An antibody at this site had to pair with exposed carboxylates while also covering small nonpolar and hydroxyl-bearing side chains, most of them on loops. The target was an organic solvent tolerance-like N-terminal domain-containing protein from a marine sediment metagenome. All structures and binding changes here came from a computer model's assessment of predicted interfaces, and none was measured.

Target sequence: MSDLLPVTILDTNASEEGTYAIDDIQFLDSQDPPVAVTPEVGSVTWCLTDKNGTIINSREDVPITSASSMTIVLSGDDLAISGNADKYVTRNGVIIEQYQRHVLVQGLVDTVIGTETLDNTPVTKEFIFYIENIVCL

Starting antibody Fv: VH: EVQLVESGGGLVKPGGSLKLSCTASGFTFSKYSMSWVRQTPEKRLEWVAFILRDGNIKYYPDTVKGRFTISRDNAENTLYLQMSSLKSEDTAIYYCARLRKSPFDYWGLGTTLTVSS VL: DIQMTQSPSSLSASLGGRVTITCKASQDIKDAVAWYQHKPGKGPRLLIHYASTLQPGIPSRFSGSGSGRDYSFSISNLEPEDVATYYCLQYSNLFSFGAGTKLELK

Predicted complex (target, then binder):
Amino acid sequence: MSDLLPVTILDTNASEEGTYAIDDIQFLDSQDPPVAVTPEVGSVTWCLTDKNGTIINSREDVPITSASSMTIVLSGDDLAISGNADKYVTRNGVIIEQYQRHVLVQGLVDTVIGTETLDNTPVTKEFIFYIENIVCL
Amino acid sequence: EVQLVESGGGLVKPGGSLKLSCTASGFTFSKYSMSWVRQTPEKRLEWVAFILRDGNIKYYPDTVKGRFTISRDNAENTLYLQMSSLKSEDTAIYYCARLRKSPFDYWGLGTTLTVSS
Amino acid sequence: DIQMTQSPSSLSASLGGRVTITCKASQDIKDAVAWYQHKPGKGPRLLIHYASTLQPGIPSRFSGSGSGRDYSFSISNLEPEDVATYYCLQYSNLFSFGAGTKLELK
């Protein structure tokens, strides 16, 4: 069973170009309180999707080989929008389109029961953010 | 005792193909990711290929991508490296190495590939 | 790709002495550094991973330290069996080795 953390909402103005970093990505074990764990070397991948699970910019099974704290940088076509917005919000009389995006990070960590280390299990962390587009007029 | 034994090296002409094998013993092979690492004649170490313990994820450096394929048979405790379109710069000693919590924590003795005309 | 610049390329030191080898990464590698010993006719031997974690069975006279881009590996109380070539490895993004340091005894 993958662990979900609180949703992180990211704002990106579609009329600007830039990068967006998801920093300090950590996996937590199932202890109480949870403890940060280092996944197996080479076991971590991520993907980028829309809300329906459709892969964005070919970001499927993108590898990360780093240890206990990881960073994902989205740029260029990772942040592109197309089609219908997922929802609309109004702020100060301005209509804003929102395009929902998901970054799913998966890795393998050890499970410890008693004095034995069992086979690693998949763990997952999900980040949800919106790309915003201001609808002028 | 952990053992990794490479085999299949030899002399090959440029453009040729060769398949290396690595037989593992002394540990549960299917619980470890595996890699090939080579030592060039200049004594440099170069990572060549990685395969996750279940075989579902593979990585390669750009220098060999498209020419080399790593694979494993967990029932036979064997790791493979299929090499094609070989170049003189592929001349090296090829080691298999295992990984789990630390990178390349055990290595074999290596098998030598020479690519020359 | 992350480059590892290892210094020096060679060292000569006396028995019982201390040596230090450095590796500088082209970007922050968040302690994902390992150190290997390699002797002719054998496979490399992992000494240290995650910058400073000593592998089981490795003597405590071997040590590692550093952070960010800058990492060091030291051997104290040098013994004849320490004659070897030493390599650093980054494993933060794929895998890259330093060029190696050949250690000799005077």

Residues were numbered sequentially along each chain. At the start, heavy-chain Lys31, Arg53, Arg100 and Lys101 formed salt bridges with an acidic patch made of target Glu40, Asp110 and Asp119. Heavy-chain Leu99 and light-chain Tyr91 and Phe95 surrounded target Val41, while the backbone of the light-chain CDR3 hydrogen-bonded to target Thr65.

The first variant, heavy-chain R100K with light-chain N93P, was predicted to bind more tightly. Lys100 kept the arginine's salt bridge to target Glu40 and its backbone hydrogen bond with Val41, but traded Asp110 for Asp119. Pro93 gave up the asparagine's backbone hydrogen bond to target Thr65 and lay against Pro63, Ile64 and Thr65, a stretch that plausibly suited a nonpolar ring. Heavy-chain Tyr59 also switched its hydrogen bond from the backbone of target Gly42 to that of Asp61. Neither mutation could be credited alone, and both were carried forward.

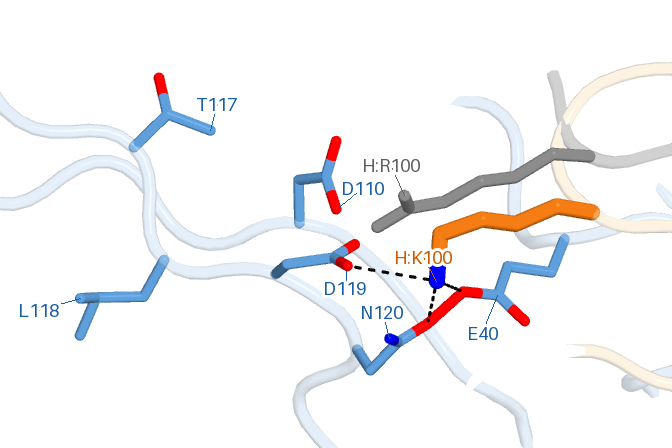
Heavy-chain R100K near target Glu40, Asp110 and Asp119, with the old side chain in gray, the new one in orange and target residues in blue. Here and below, any dashes link polar atoms that lie close in one sampled model; the discussion ignores those that don't recur across predictions.

With heavy-chain Y59F, the next variant was predicted to bind far worse than the best design so far. Tyr59 had rested on target Pro63 and bonded to the Asp61 backbone, and phenylalanine lacked the hydroxyl for that bond. The loss may have mattered in these surroundings, but the complex could not be modelled reliably, so the cause was uncertain.

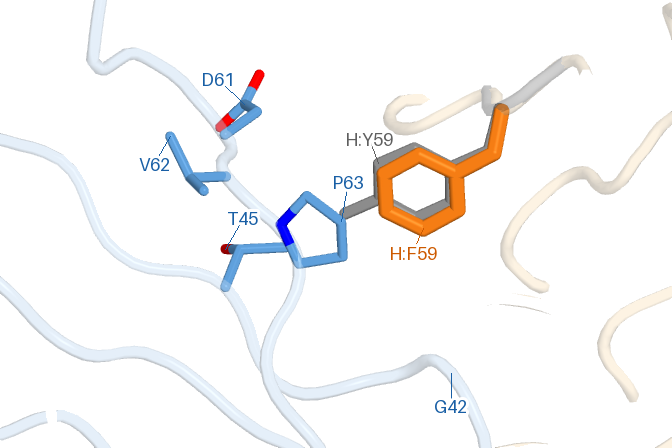
Heavy-chain Y59F, overlaid on the earlier design's pose, near target Asp61 and Pro63.

Heavy-chain Y59V together with heavy-chain S102Y was predicted to be strongly deleterious. Valine removed the ring that had met target Pro63, along with its hydroxyl, while tyrosine added bulk where Ser102 had only grazed target Val41. No trustworthy structure emerged to show which change was responsible.

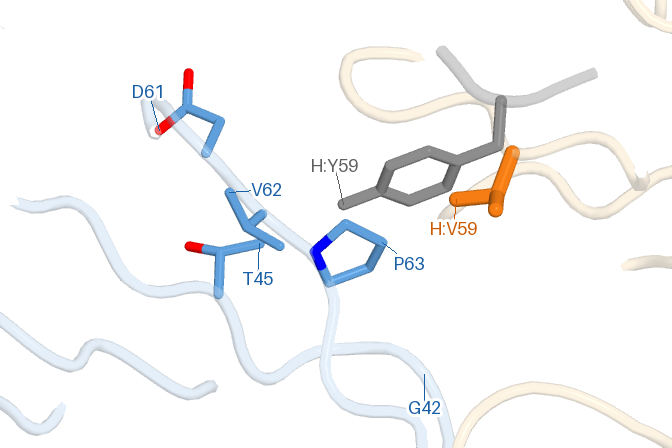
Heavy-chain Y59V near target Thr45, Asp61 and Pro63.

Pairing heavy-chain Y59F with light-chain P93S gave a much poorer predicted binder. Serine replaced the proline ring that had lain along target Pro63 to Thr65, and the model found no convincing arrangement. Because Y59F alone had already fared badly in this background, the result said little about serine.

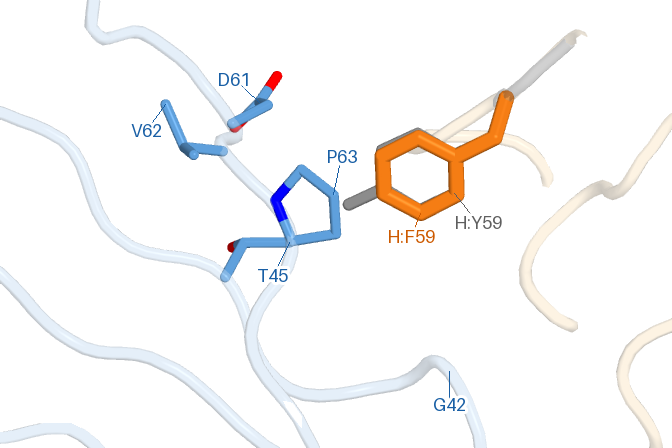
Heavy-chain Y59F, superimposed on the earlier design's pose, beside target Asp61 and Pro63.

Heavy-chain L52V was predicted to bind much more weakly. Leu52 had leaned on target Ser43. Valine, shorter and branched next to the backbone, may have been unable to reach it, although the variant's placement was too uncertain to tell.

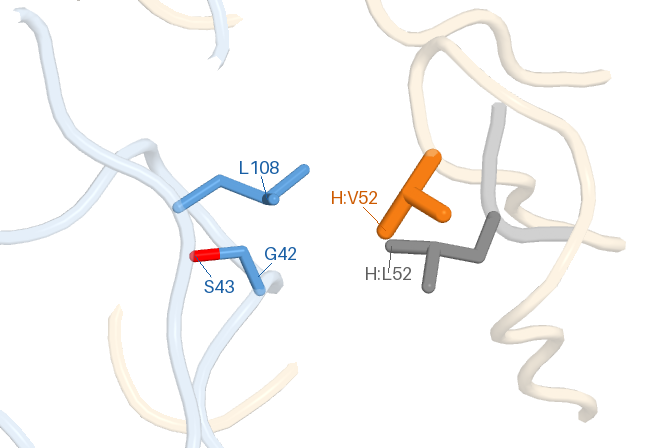
Heavy-chain L52V near target Gly42, Ser43 and Leu108.

The heavy-chain pair S102D and P103W was predicted to be very harmful. Pro103 had contacted target Val41, with Ser102 at the fringe. Tryptophan could have crowded that spot or reshaped the loop, and aspartate brought negative charge toward an acidic surface. Without a dependable model, both explanations remained conjecture.

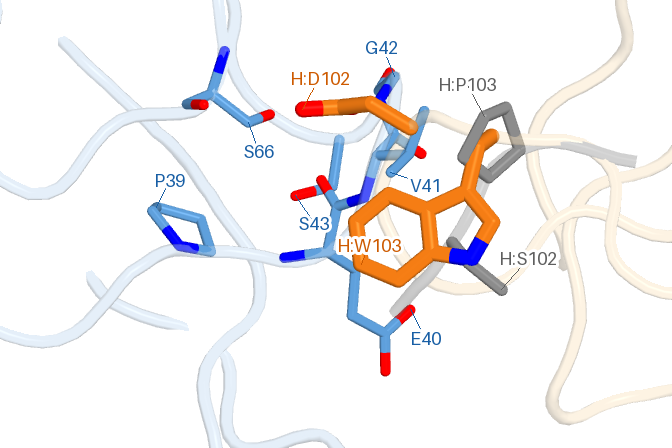
Heavy-chain S102D and P103W, overlaid on the earlier design's pose, near target Glu40, Val41 and Gly42.

For heavy-chain L52Y, the prediction was far weaker binding. A rigid aromatic ring may have fitted poorly where leucine had met target Ser43, but no credible complex was available to check this.

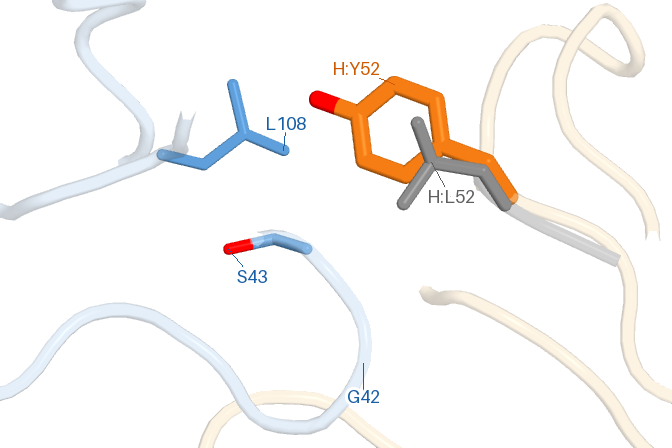
Heavy-chain L52Y, placed on the earlier design's pose, near target Gly42, Ser43 and Leu108.

Heavy-chain L52Q combined with heavy-chain K100R was predicted to be about neutral. Gln52 exchanged leucine's contact with target Ser43 for a hydrogen bond to the Gly42 backbone. Arg100 preserved lysine's salt bridges to target Glu40 and Asp119 and added a hydrogen bond to Asn120. The extra polar bonds brought no net gain, perhaps because they only replaced bonds to water. The best design so far kept Leu52 and Lys100.

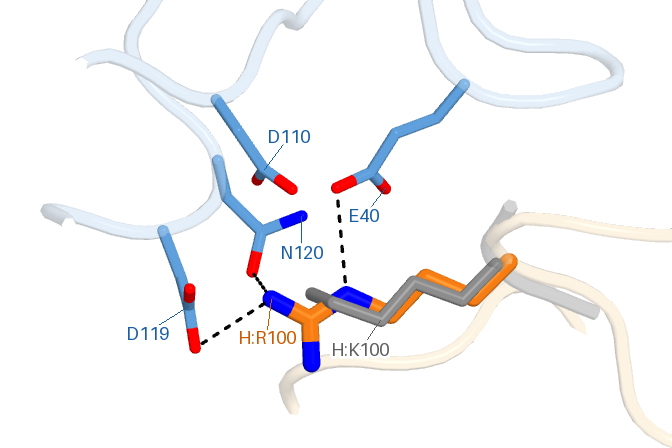
Heavy-chain K100R among target Glu40, Asp110, Asp119 and Asn120.

A variant carrying heavy-chain K100L and K101G was predicted to bind far worse. It removed the charges that had paired Lys100 with target Glu40 and Asp119, and Lys101 with Asp110. Leaving those carboxylates without their partners was a likely cause, though glycine could also have loosened the loop, and the binding geometry was unresolved.

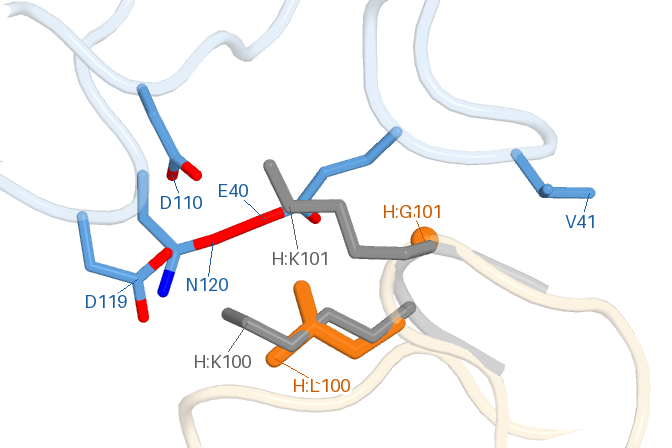
Heavy-chain K100L and K101G, overlaid on the earlier design's pose, near target Glu40, Asp110 and Asp119.

Heavy-chain R53V produced a better predicted binder. Arg53 had contacted target Leu108 and hydrogen-bonded to Asn120, but no longer made its original salt bridge to Glu40. Valine only brushed Leu108 and Asn120, so its own contacts did not explain the gain. Elsewhere, heavy-chain Lys31 settled against target Asp119 and made a backbone hydrogen bond to Asn120, and heavy-chain Lys100 gained a salt bridge to Asp110. Removing a bulky cation may have let these lysines sit better. Val53 joined the best design so far.

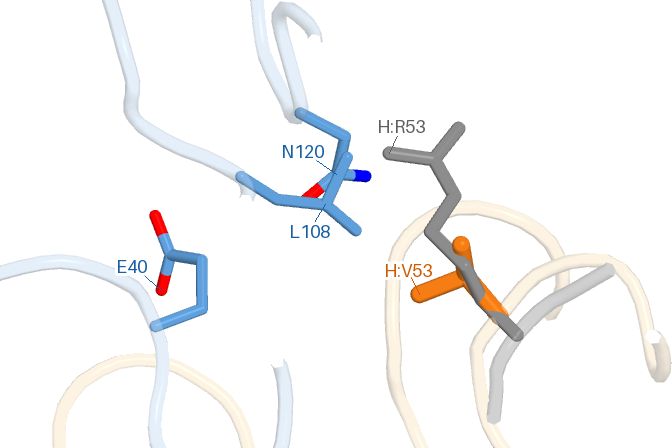
Heavy-chain R53V near target Glu40, Leu108 and Asn120.

Predicted binding was essentially unchanged by heavy-chain L52R. Leucine had touched target Ser43 and Leu108, whereas arginine lay along Ser43 and Thr45 and bonded to the Ser43 backbone. These gains were perhaps offset by losses elsewhere, including the bridge from heavy-chain Lys100 to target Asp110 and the contact of light-chain Phe95 with Val41. Position 52 thus seemed to accept long, flexible side chains more readily than valine or tyrosine. Leucine stayed.

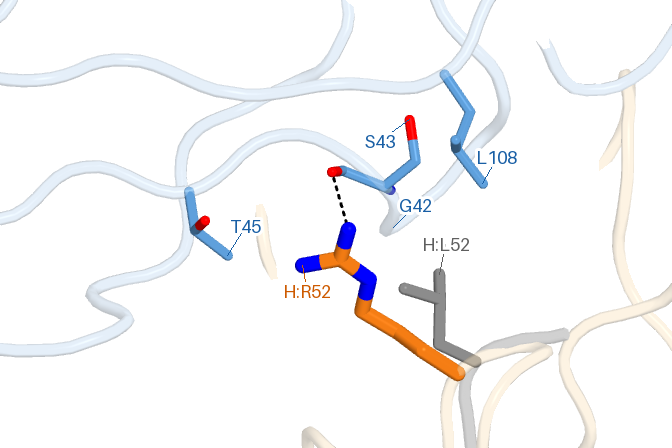
Heavy-chain L52R beside target Ser43, Thr45 and Leu108.

Heavy-chain Y59D with heavy-chain S102G was predicted to be severely deleterious. Aspartate took away the ring over target Pro63 and put a carboxylate near Asp61, where repulsion was possible. Glycine sacrificed little direct contact but may have made the CDR3 more mobile. The model could not place this variant with any certainty.

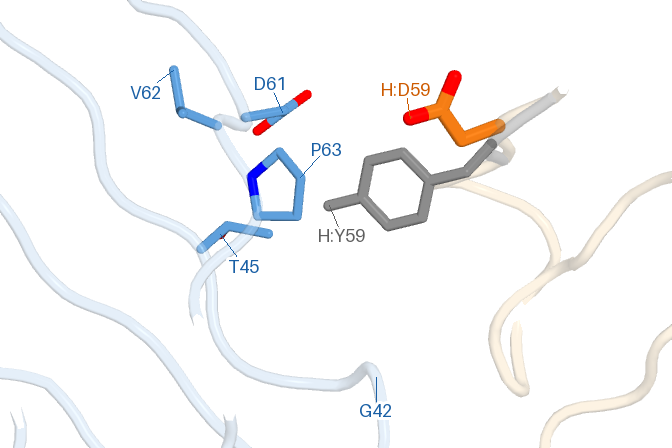
Heavy-chain Y59D, superimposed on the earlier design's pose, near target Asp61 and Pro63.

Combining heavy-chain K100L with light-chain L94G gave much weaker predicted binding. Leucine could not reproduce the salt bridges from Lys100 to target Glu40, Asp110 and Asp119, and glycine erased the side chain that had met target Pro63. No reliable structure resulted. Both variants containing K100L had now fared badly, suggesting a need for positive charge, though neither tested it alone.

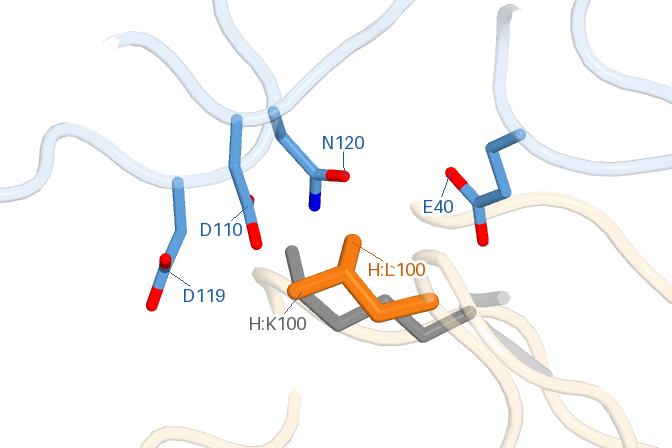
Heavy-chain K100L facing target Glu40, Asp110, Asp119 and Asn120.

The heavy-chain mutations I57L and Y59F together were predicted to bind more tightly. Ile57 had hardly reached target Thr45, whereas Leu57 pressed against both Thr45 and Asp61. Phe59 lost the hydrogen bond to the Asp61 backbone but stayed on Pro63 and also met Thr45. The hydroxyl was therefore dispensable here, unlike in the earlier Y59F variants. Leu57 and Phe59 may have formed a joint nonpolar cover over Thr45, although heavy-chain Val53 also distinguished this background. Both mutations were retained.

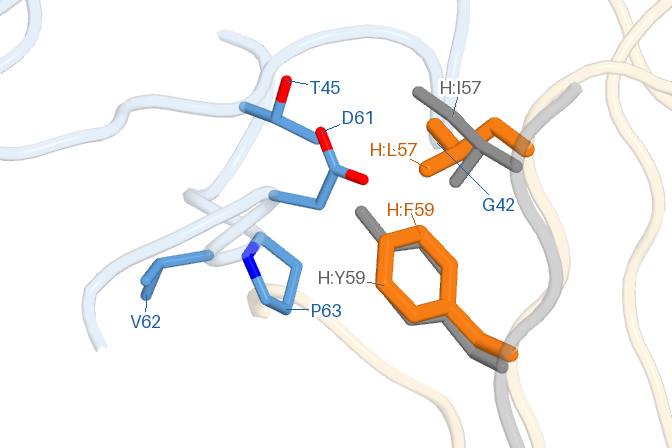
Heavy-chain I57L and Y59F near target Thr45, Asp61 and Pro63.

Heavy-chain F59L with light-chain P93L was a poorer predicted binder. Leu59 still touched target Pro63 but no longer reached Thr45. Leu93 only skimmed target Pro63 and Thr65, where proline had fitted against Pro63 and Ile64. Heavy-chain Leu57 also left target Asp61, and light-chain Ser92 traded its earlier contacts with Thr65 for a backbone-to-backbone bond. Looser packing probably outweighed the new backbone bonds, and neither mutation was kept.

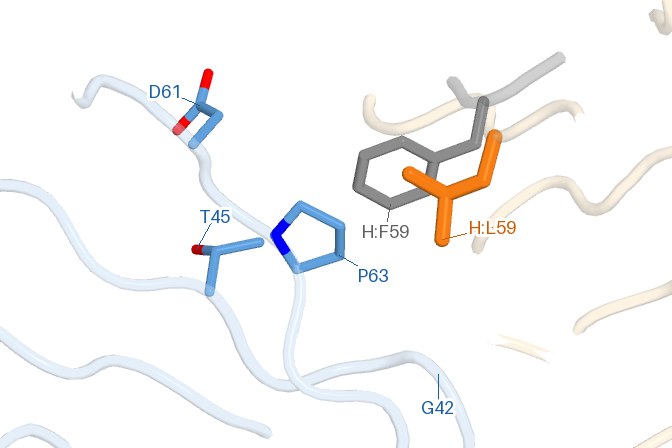
Heavy-chain F59L near target Thr45, Asp61 and Pro63.

The best design overall carried heavy-chain R53V, I57L, Y59F and R100K with light-chain N93P. It was predicted to bind far more tightly than the starting antibody, with a confidently modelled interface.

Final design: VH: EVQLVESGGGLVKPGGSLKLSCTASGFTFSKYSMSWVRQTPEKRLEWVAFILVDGNLKFYPDTVKGRFTISRDNAENTLYLQMSSLKSEDTAIYYCARLKKSPFDYWGLGTTLTVSS VL: DIQMTQSPSSLSASLGGRVTITCKASQDIKDAVAWYQHKPGKGPRLLIHYASTLQPGIPSRFSGSGSGRDYSFSISNLEPEDVATYYCLQYSPLFSFGAGTKLELK

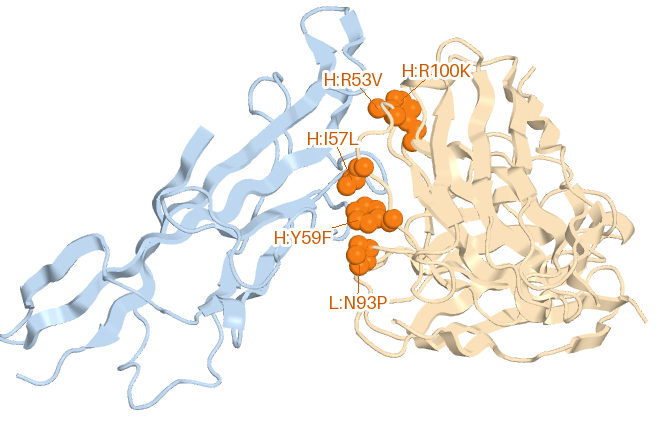
The whole final complex, with the target in pale blue, the antibody in pale orange and side chains that differ from the start as orange spheres.

The predictions favored positive charge facing the target's acidic patch, with heavy-chain Lys100 at Glu40, Lys101 at Asp110 and Lys31 at Asp119, but preferred valine to arginine at neighboring position 53. Target Val41 was held by heavy-chain Leu99 and Pro103 and light-chain Tyr91 and Phe95. The surface from target Thr45 to Ile64 suited close nonpolar contact from heavy-chain Leu57, an aromatic ring at heavy-chain 59, and light-chain Pro93 and Leu94. Phenylalanine at 59 was favored only in the design that also had Leu57 and Val53. Beside target Ser43, heavy-chain 52 did well with leucine and tolerated arginine, or glutamine in a paired change.

The predictions argued against valine or tyrosine at heavy-chain 52. With less certainty, since the mutations came in pairs, they also disfavored removing the heavy-chain CDR3 charges, altering its Ser102 and Pro103, or giving up the ring at heavy-chain 59.